Side-chain swaps in a minibinder against a WhiB family transcriptional regulator

The target is a WhiB family transcriptional regulator from Actinomycetes.

Target sequence: MPRTVAMPPMDRPGTDELVVRYRLITRRALLEAAEAVAQCAGRDPELFAMQASPMGDQPNRAERRALAVCAGCPVQPLCLVQDMRENGTAFEVRGVRAGLRQVERRALHLELTRQGLR

Starting binder sequence: PSEELKKLKMIYGLLILAENELDIIEYKDGGKDKELTRYAKRAKRYVKKAKKIVKKMKKEAEQ

A model of the two together, with the target as the first chain:
């Protein structure tokens, strides 16, 4: 583990896309996306919230179940932007959302904060 | 039941995504390619029309 240099394992093209989406996506578009995002509606919220914060490098069983619900959702990128805007800090990011695990969403949130967009 | 409604919601979401992706392409280009700008704006205009039609179909399927 590098003690003096943090080397986050982030996909730079994915981060660049999030930054552009974060700047461009309007509140109206997010409201429209909410009308389309019914795939998780009515599902048990605990399925996505996780009882413990999973920190491993592989998804656990609960994470895989929640990720499967998000699979194929056409508005995942907009859902991710809303997630980033709703949470003031990375530590407020919990559970699975927008097709991503907690650890992945926290890393993206930290990157937005580092760039001054959060 | 709701299989028709689920398909309409999927189509609506795909149209929202397409509009957003066209916005991103124009942003990244910065207006340098006038043909790209012209056709991206034209495509968005038709996507908005399709969104309105699909939204109406969604509401009818909910009733």
């Amino acid at each position: 583990m590098p003690r003096t240099v943090a080397m986050p394992p982030m996909d730079r093209p994915g981060t660049d896309e999030l930054v552009v989406r974060y700047r461009l996506i309007t509140r109206r578009a997010l409201l429209e996306a909410a009308e389309a995002v019914a795939q998780c509606a009515g599902r048990d919220p605990e399925l996505f919230a996780m009882q413990a914060s999973p920190m491993g490098d592989q998804p656990n069983r609960a994470e895989r179940r929640a990720l499967a619900v998000c699979a194929g959702c056409p508005v995942q990128p907009l859902c991710l932007v809303q997630d980033m805007r709703e949470n003031g800090t990375a530590f407020e990011v919990r559970g699975v959302r927008a097709g991503l695990r907690q650890v992945e969403r926290r890393a993206l949130h930290l990157e937005l904060t580092r760039q001054g967009l959060r | 039941p709701s299989e028709e409604l689920k398909k309409l919601k999927m189509i609506y979401g795909l149209l929202i995504l397409a509009e957003n992706e066209l916005d991103i392409i124009e942003y990244k280009d910065g207006g340098k390619d006038k043909e790209l700008t012209r056709y991206a704006k034209r495509a968005k205009r038709y996507v908005k029309k399709a969104k309105k039609i699909v939204k109406k179909m969604k509401k009818e399927a909910e009733q």

All structures and binding effects described here are computed predictions, not measurements.

1. The first round swaps I24V and Y27E into the binder, and predicted affinity decreases. In the starting design, Ile24 rests against target Val20 and Arg21, and Tyr27 against target Val20 and Leu24. The variant has no reliable pose, though both swaps plausibly remove nonpolar surface from this patch. The start remains the baseline.

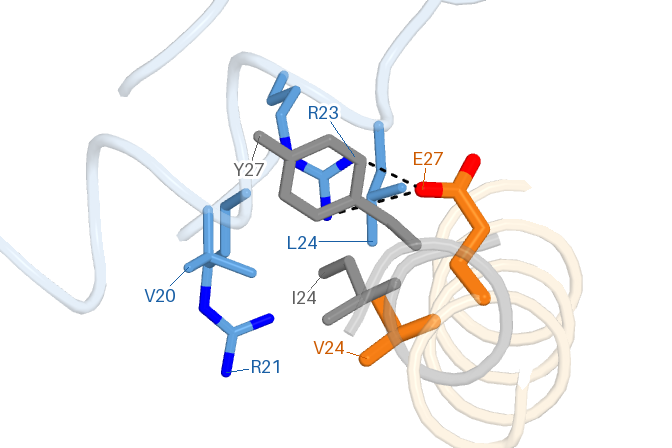
Y27E and I24V near target Val20, Arg21 and Leu24, with old side chains gray, new ones orange and target residues blue. The close-ups each come from a single predicted structure, whose polar contacts are dashed; the description keeps to bonds found in a majority of the models.

2. Together, I16L and L17I are expected to reduce affinity. In the binder's first helix, Ile16 originally meets target Glu32 and Leu78, and Leu17 meets target Pro77. The swaps only move side-chain branches, so shape may matter here, but no dependable placement emerges. Neither is kept.

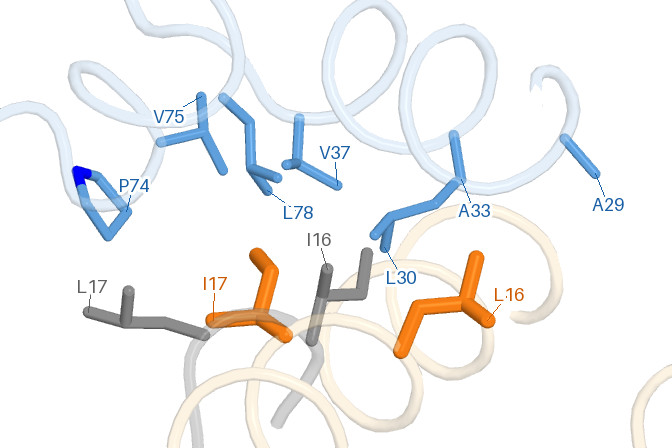
L17I and I16L near target Ala33, Val75 and Leu78.

3. With G13A and K28Y, the binder is far more likely to bind, by the model. Gly13 grazed target Ala36, Pro74 and Val75; Ala13 lightly touches target Ala33, Ala36, Val75 and Leu78. Tyr28 lies against target Val20, where Lys28 had no lasting contact. Binder Lys9 replaces Lys55 as the salt-bridge partner of target Glu35, and binder Glu19 no longer sits close to the like-charged target Glu32. Alanine may steady the helix while tyrosine extends the nonpolar face, but their shares cannot be separated. Both enter the baseline.

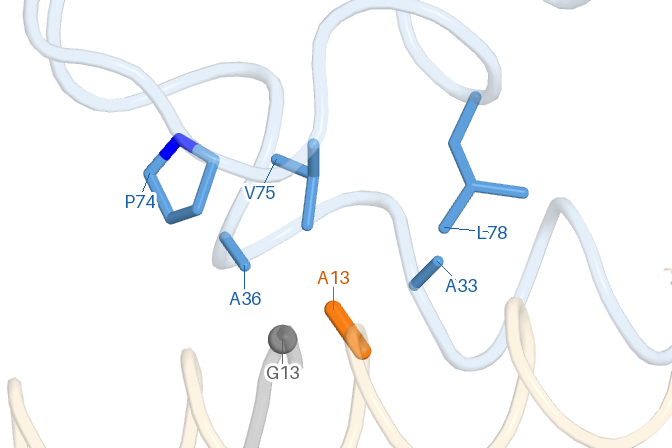
G13A among target Ala33, Ala36, Val75 and Leu78.

4. Combining L14F with I24V is predicted to be severely damaging. Baseline Leu14 covers target Pro74 and Val75, while Ile24 covers target Val20, Arg21 and Leu24. A rigid phenyl ring may fit poorly against the target's loop, but the variant's pose is too uncertain to tell. Both swaps are dropped.

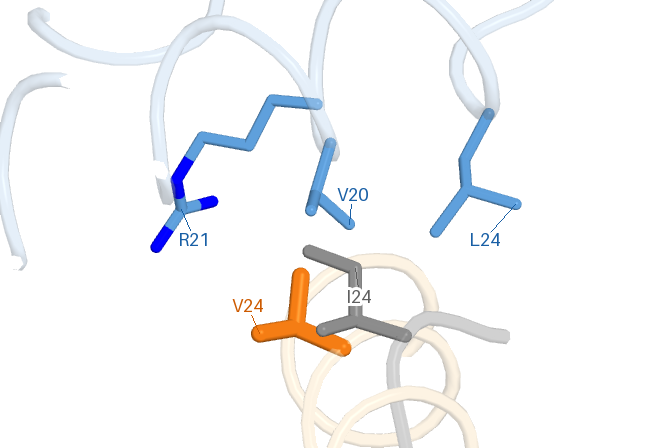
I24V beside target Val20, Arg21 and Leu24.

5. After K6H and D23I, predicted affinity decreases sharply. Binder Lys6 only brushes target Gln39, and Asp23 only brushes target Leu24. Such faint contacts do not explain the result, and the variant cannot be placed with confidence. The baseline stands.

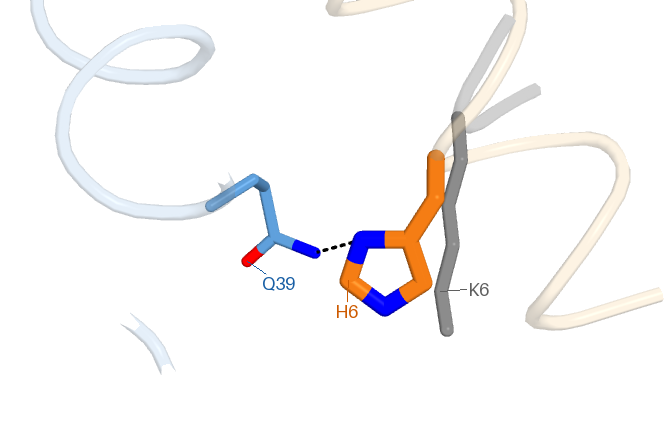
K6H beside target Gln39.

6. Pairing I16L with D23I is expected to reduce affinity greatly. Baseline Ile16 fits against target Glu32, Ala33 and Leu78, whereas Asp23 is peripheral. Again there is no trustworthy pose. Each swap has now appeared in another unfavorable pair, which casts suspicion on both without isolating either, and both are discarded.

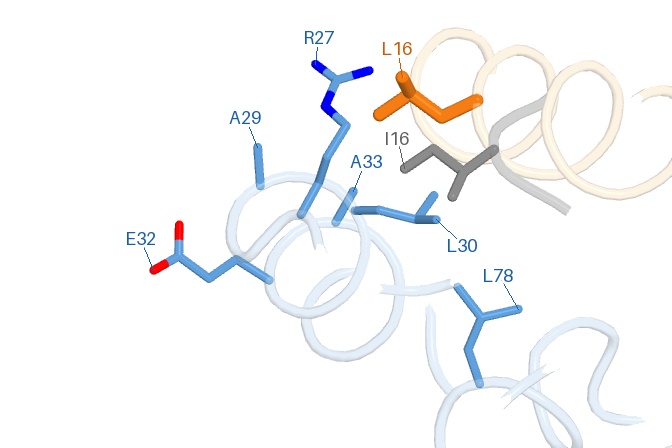
I16L near target Glu32, Ala33 and Leu78.

7. The L17M and Y27K variant is much less likely to bind, by the model. Met17 keeps leucine's contacts with target Pro77 and Leu78 and adds Val75. Lys27 stays against target Leu24 and hydrogen-bonds to its backbone, but loses tyrosine's contact with target Val20. The binder shifts, breaking the bridge from its Lys9 to target Glu35 and bringing its Glu19 near target Glu32 again. The new contacts apparently cannot offset this, and the baseline is unchanged.

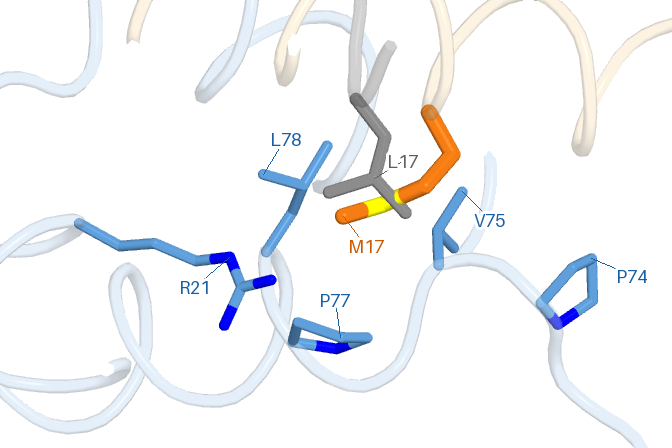
L17M near target Val75, Pro77 and Leu78.

8. The swaps L14M and N20V are expected to enhance affinity. Met14 retains leucine's contact with target Pro74 but not Val75. Binder Val20 gives up asparagine's hydrogen bond and packing with target Arg21 and stays against target Ile25, a natural partner for a nonpolar side chain. Binder Met10 now reaches target Ala36, and Ala13 settles against target Ala33. Better seating of the helix may explain the gain, and the pair is carried forward.

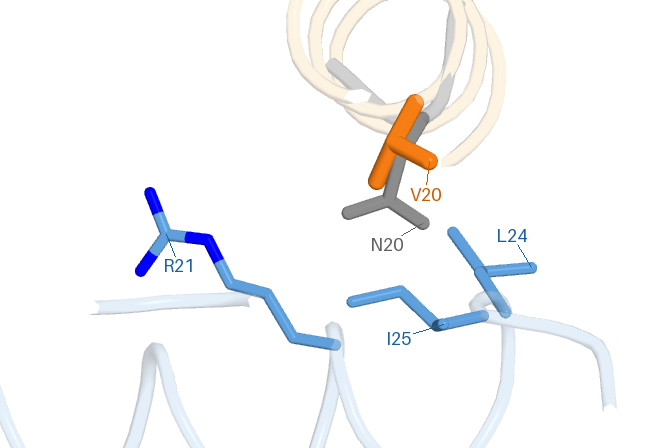
N20V near target Arg21, Leu24 and Ile25.

9. Predicted affinity decreases with K6H and E21D. In the current baseline, Lys6 lies against target Gln39 and shares a backbone hydrogen bond with it; His6 merely skims target Arg43. The shorter Asp21 preserves glutamate's salt bridge to target Arg21, while target Glu35 trades binder Lys9 for Lys58. The lost contacts near the start of the helix are a plausible cause. Neither swap is retained.

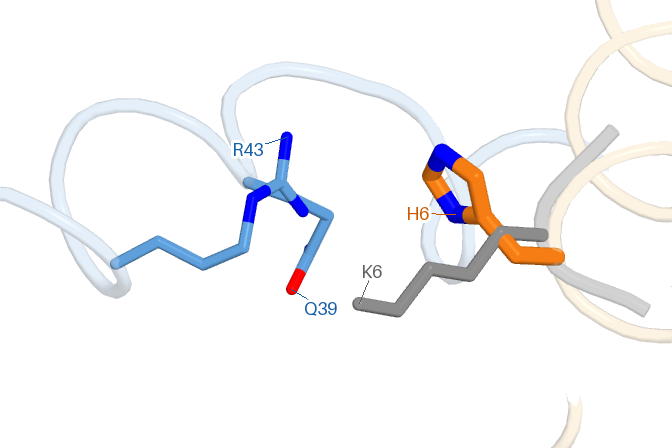
K6H near target Gln39 and Arg43.

10. Introducing K6R and A13Q is predicted to be highly damaging. The swaps replace Lys6, the partner of target Gln39, and Ala13, which sits against target Ala33. No convincing pose results, but a long polar glutamine may be hard to fit where a methyl group sufficed. The baseline is kept.

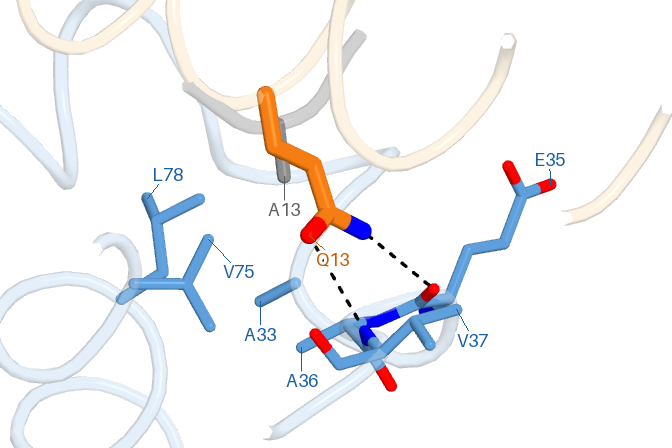
A13Q near target Ala33, Ala36, Val75 and Leu78.

11. With K6R and D23E, the binder is less likely to bind, by the model. Arg6 still contacts target Gln39, but lacks the backbone hydrogen bond and approaches the positively charged target Arg43. Glu23, like aspartate, scarcely reaches target Leu24. Binder Tyr12 gains a hydrogen bond to target Glu32, but Lys51 loses its salt bridge there, and Tyr27 leaves target Leu24. Both swaps are dropped, although the survival of a pose with Arg6 points to Gln13 as the larger problem in round 10.

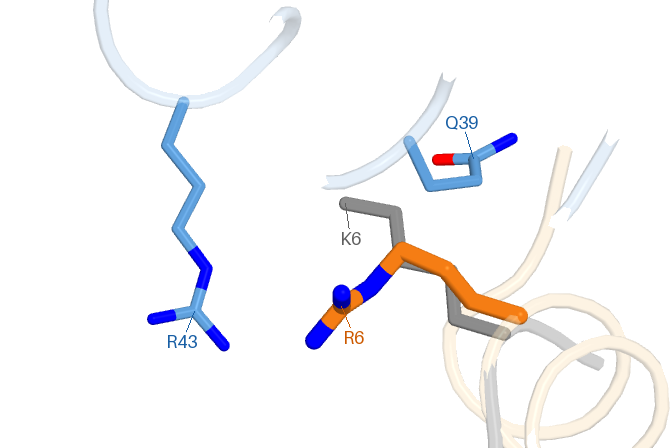
K6R near target Gln39 and Arg43.

12. The pair K9R and M10Q is predicted to be tolerated, with little net change. Arg9 keeps lysine's salt bridge to target Glu35, adds contact with target Ala36 and hydrogen-bonds to target Gln39. Gln10 holds target Pro74 but loses methionine's contacts with Ala36 and Val75. Gains and losses may cancel, and the baseline stays.

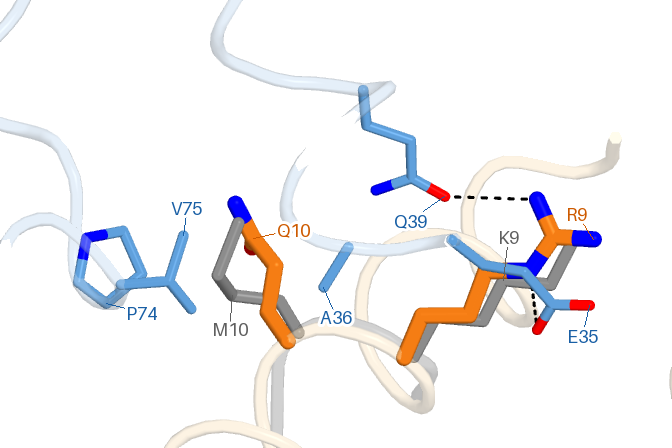
K9R and M10Q near target Glu35, Ala36, Gln39 and Pro74.

13. Swapping in M10E and A50S is expected to reduce affinity. Position 50, in the binder's second helix, has no persistent target contact with either residue. Glu10 keeps only Pro74 of methionine's nonpolar target partners, and target Glu35 again pairs with binder Lys58 instead of Lys9. A carboxylate probably suits this patch poorly, though serine could also weaken the second helix. Neither is adopted.

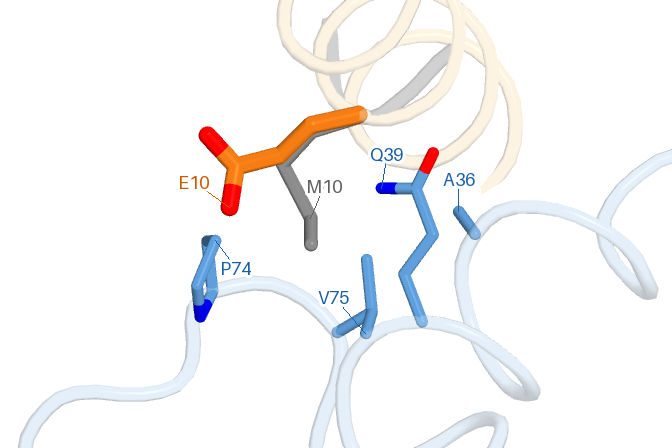
M10E near target Ala36, Pro74 and Val75.

14. For M10I with Y28K, predicted affinity decreases steeply. Ile10 touches target Ala36 but misses Pro74 and Val75. Lys28 has no stable contact, where Tyr28 had by now only grazed target Asp16 and Val20. Binder Ala13 also leaves target Ala33, and Lys9 loses its bridge to target Glu35. Isoleucine may lack methionine's reach, but removing the tyrosine could contribute too. The baseline holds.

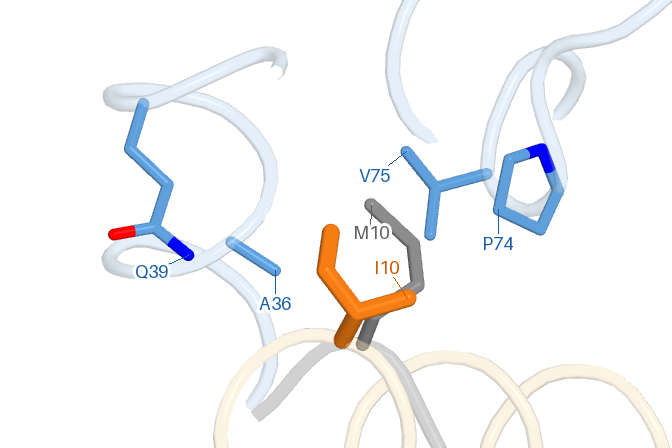
M10I near target Ala36, Pro74 and Val75.

15. Making P1E and I24V is predicted to be advantageous. Binder position 1 stays clear of the target, and Val24 keeps isoleucine's contacts with target Val20, Arg21 and Leu24. The contacts therefore do not explain the gain. I24V also featured in rounds 1 and 4, so those losses may reflect its partner swaps or the earlier backgrounds. This design becomes the baseline.

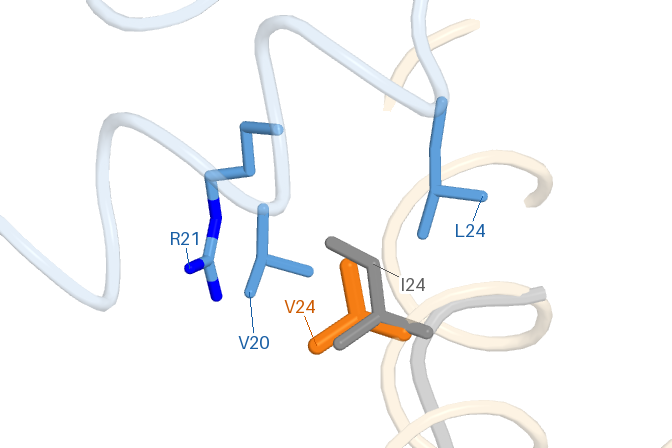
I24V against target Val20, Arg21 and Leu24.

16. The M10I and L17I variant is less likely to bind, by the model. Ile17 matches leucine's contacts with target Val75, Pro77 and Leu78, but Ile10 retains only target Pro74. Binder Lys6 loses its backbone hydrogen bond with target Gln39, Ala13 leaves target Ala33, and Ile16 leaves target Leu78. As in round 14, isoleucine fails to span methionine's patch, which may loosen neighboring contacts. Both swaps are set aside.

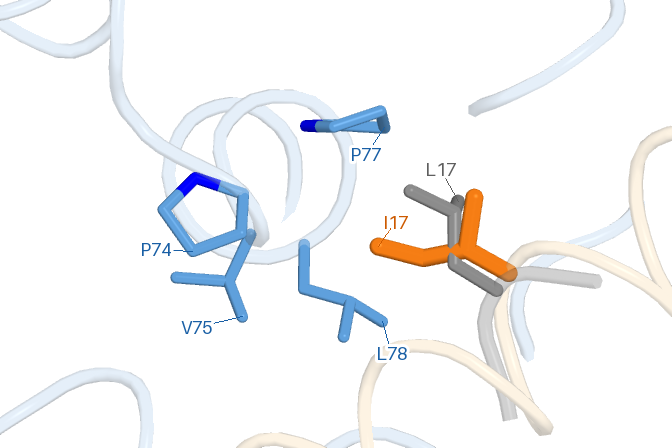
L17I near target Val75, Pro77 and Leu78.

17. Together, M10E and A13F are expected to reduce affinity drastically. They replace Met10, which spans target Ala36, Pro74 and Val75, and Ala13, which abuts target Ala33. The variant has no credible pose. Since Glu10 allowed one in round 13, crowding by Phe13 is the likelier cause. The baseline is retained.

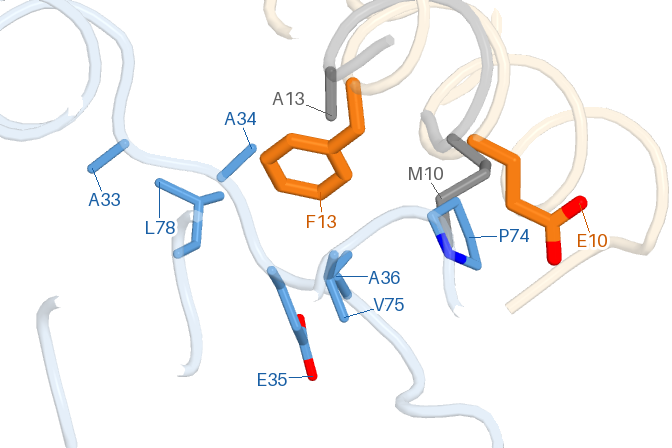
A13F and M10E near target Ala33, Ala36, Pro74 and Val75.

The best design overall comes from round 15 and carries P1E, G13A, L14M, N20V, I24V and K28Y. Its interface is modelled with confidence, and it is predicted to be far more likely to bind than the start.

Final binder sequence: ESEELKKLKMIYAMLILAEVELDVIEYYDGGKDKELTRYAKRAKRYVKKAKKIVKKMKKEAEQ

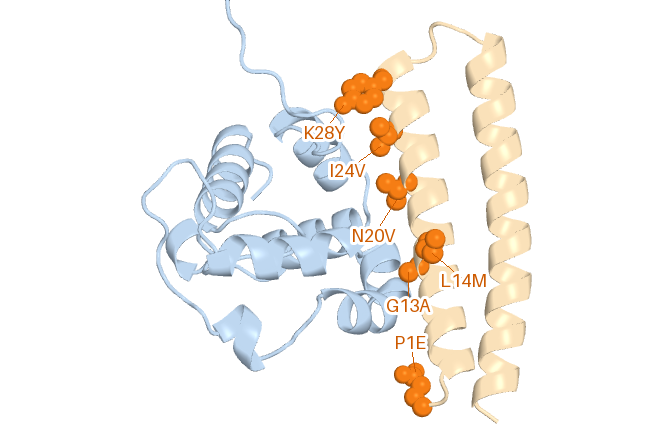
The final complex, with the target pale blue, the binder pale orange and side chains that differ from the start as orange spheres.

Against this target, the predictions favor a helix with a largely nonpolar face. Binder position 10 suits a long, flexible methionine spanning target Ala36, Pro74 and Val75, and position 13 a small alanine against target Ala33. Binder Met14, Ile16 and Leu17 together cover target Ala29, Ala33, Pro74, Val75, Pro77 and Leu78. Farther along, binder Val20 meets target Ile25, while binder Val24 and Tyr27 cover target Val20 and Leu24.

Around this face, the predictions favor complementary polar partners: binder Lys6 at target Gln39, lysine or arginine at binder position 9 for target Glu35, binder Glu21 for target Arg21, and binder Lys51 for target Glu32. They disfavor designs with bulk at binder position 13, glutamate or isoleucine at 10, a charged replacement for Tyr27, histidine or arginine at 6, isoleucine at 23, or altered branching at 16 and 17. Because every swap was tested in a pair, each of these preferences remains an inference.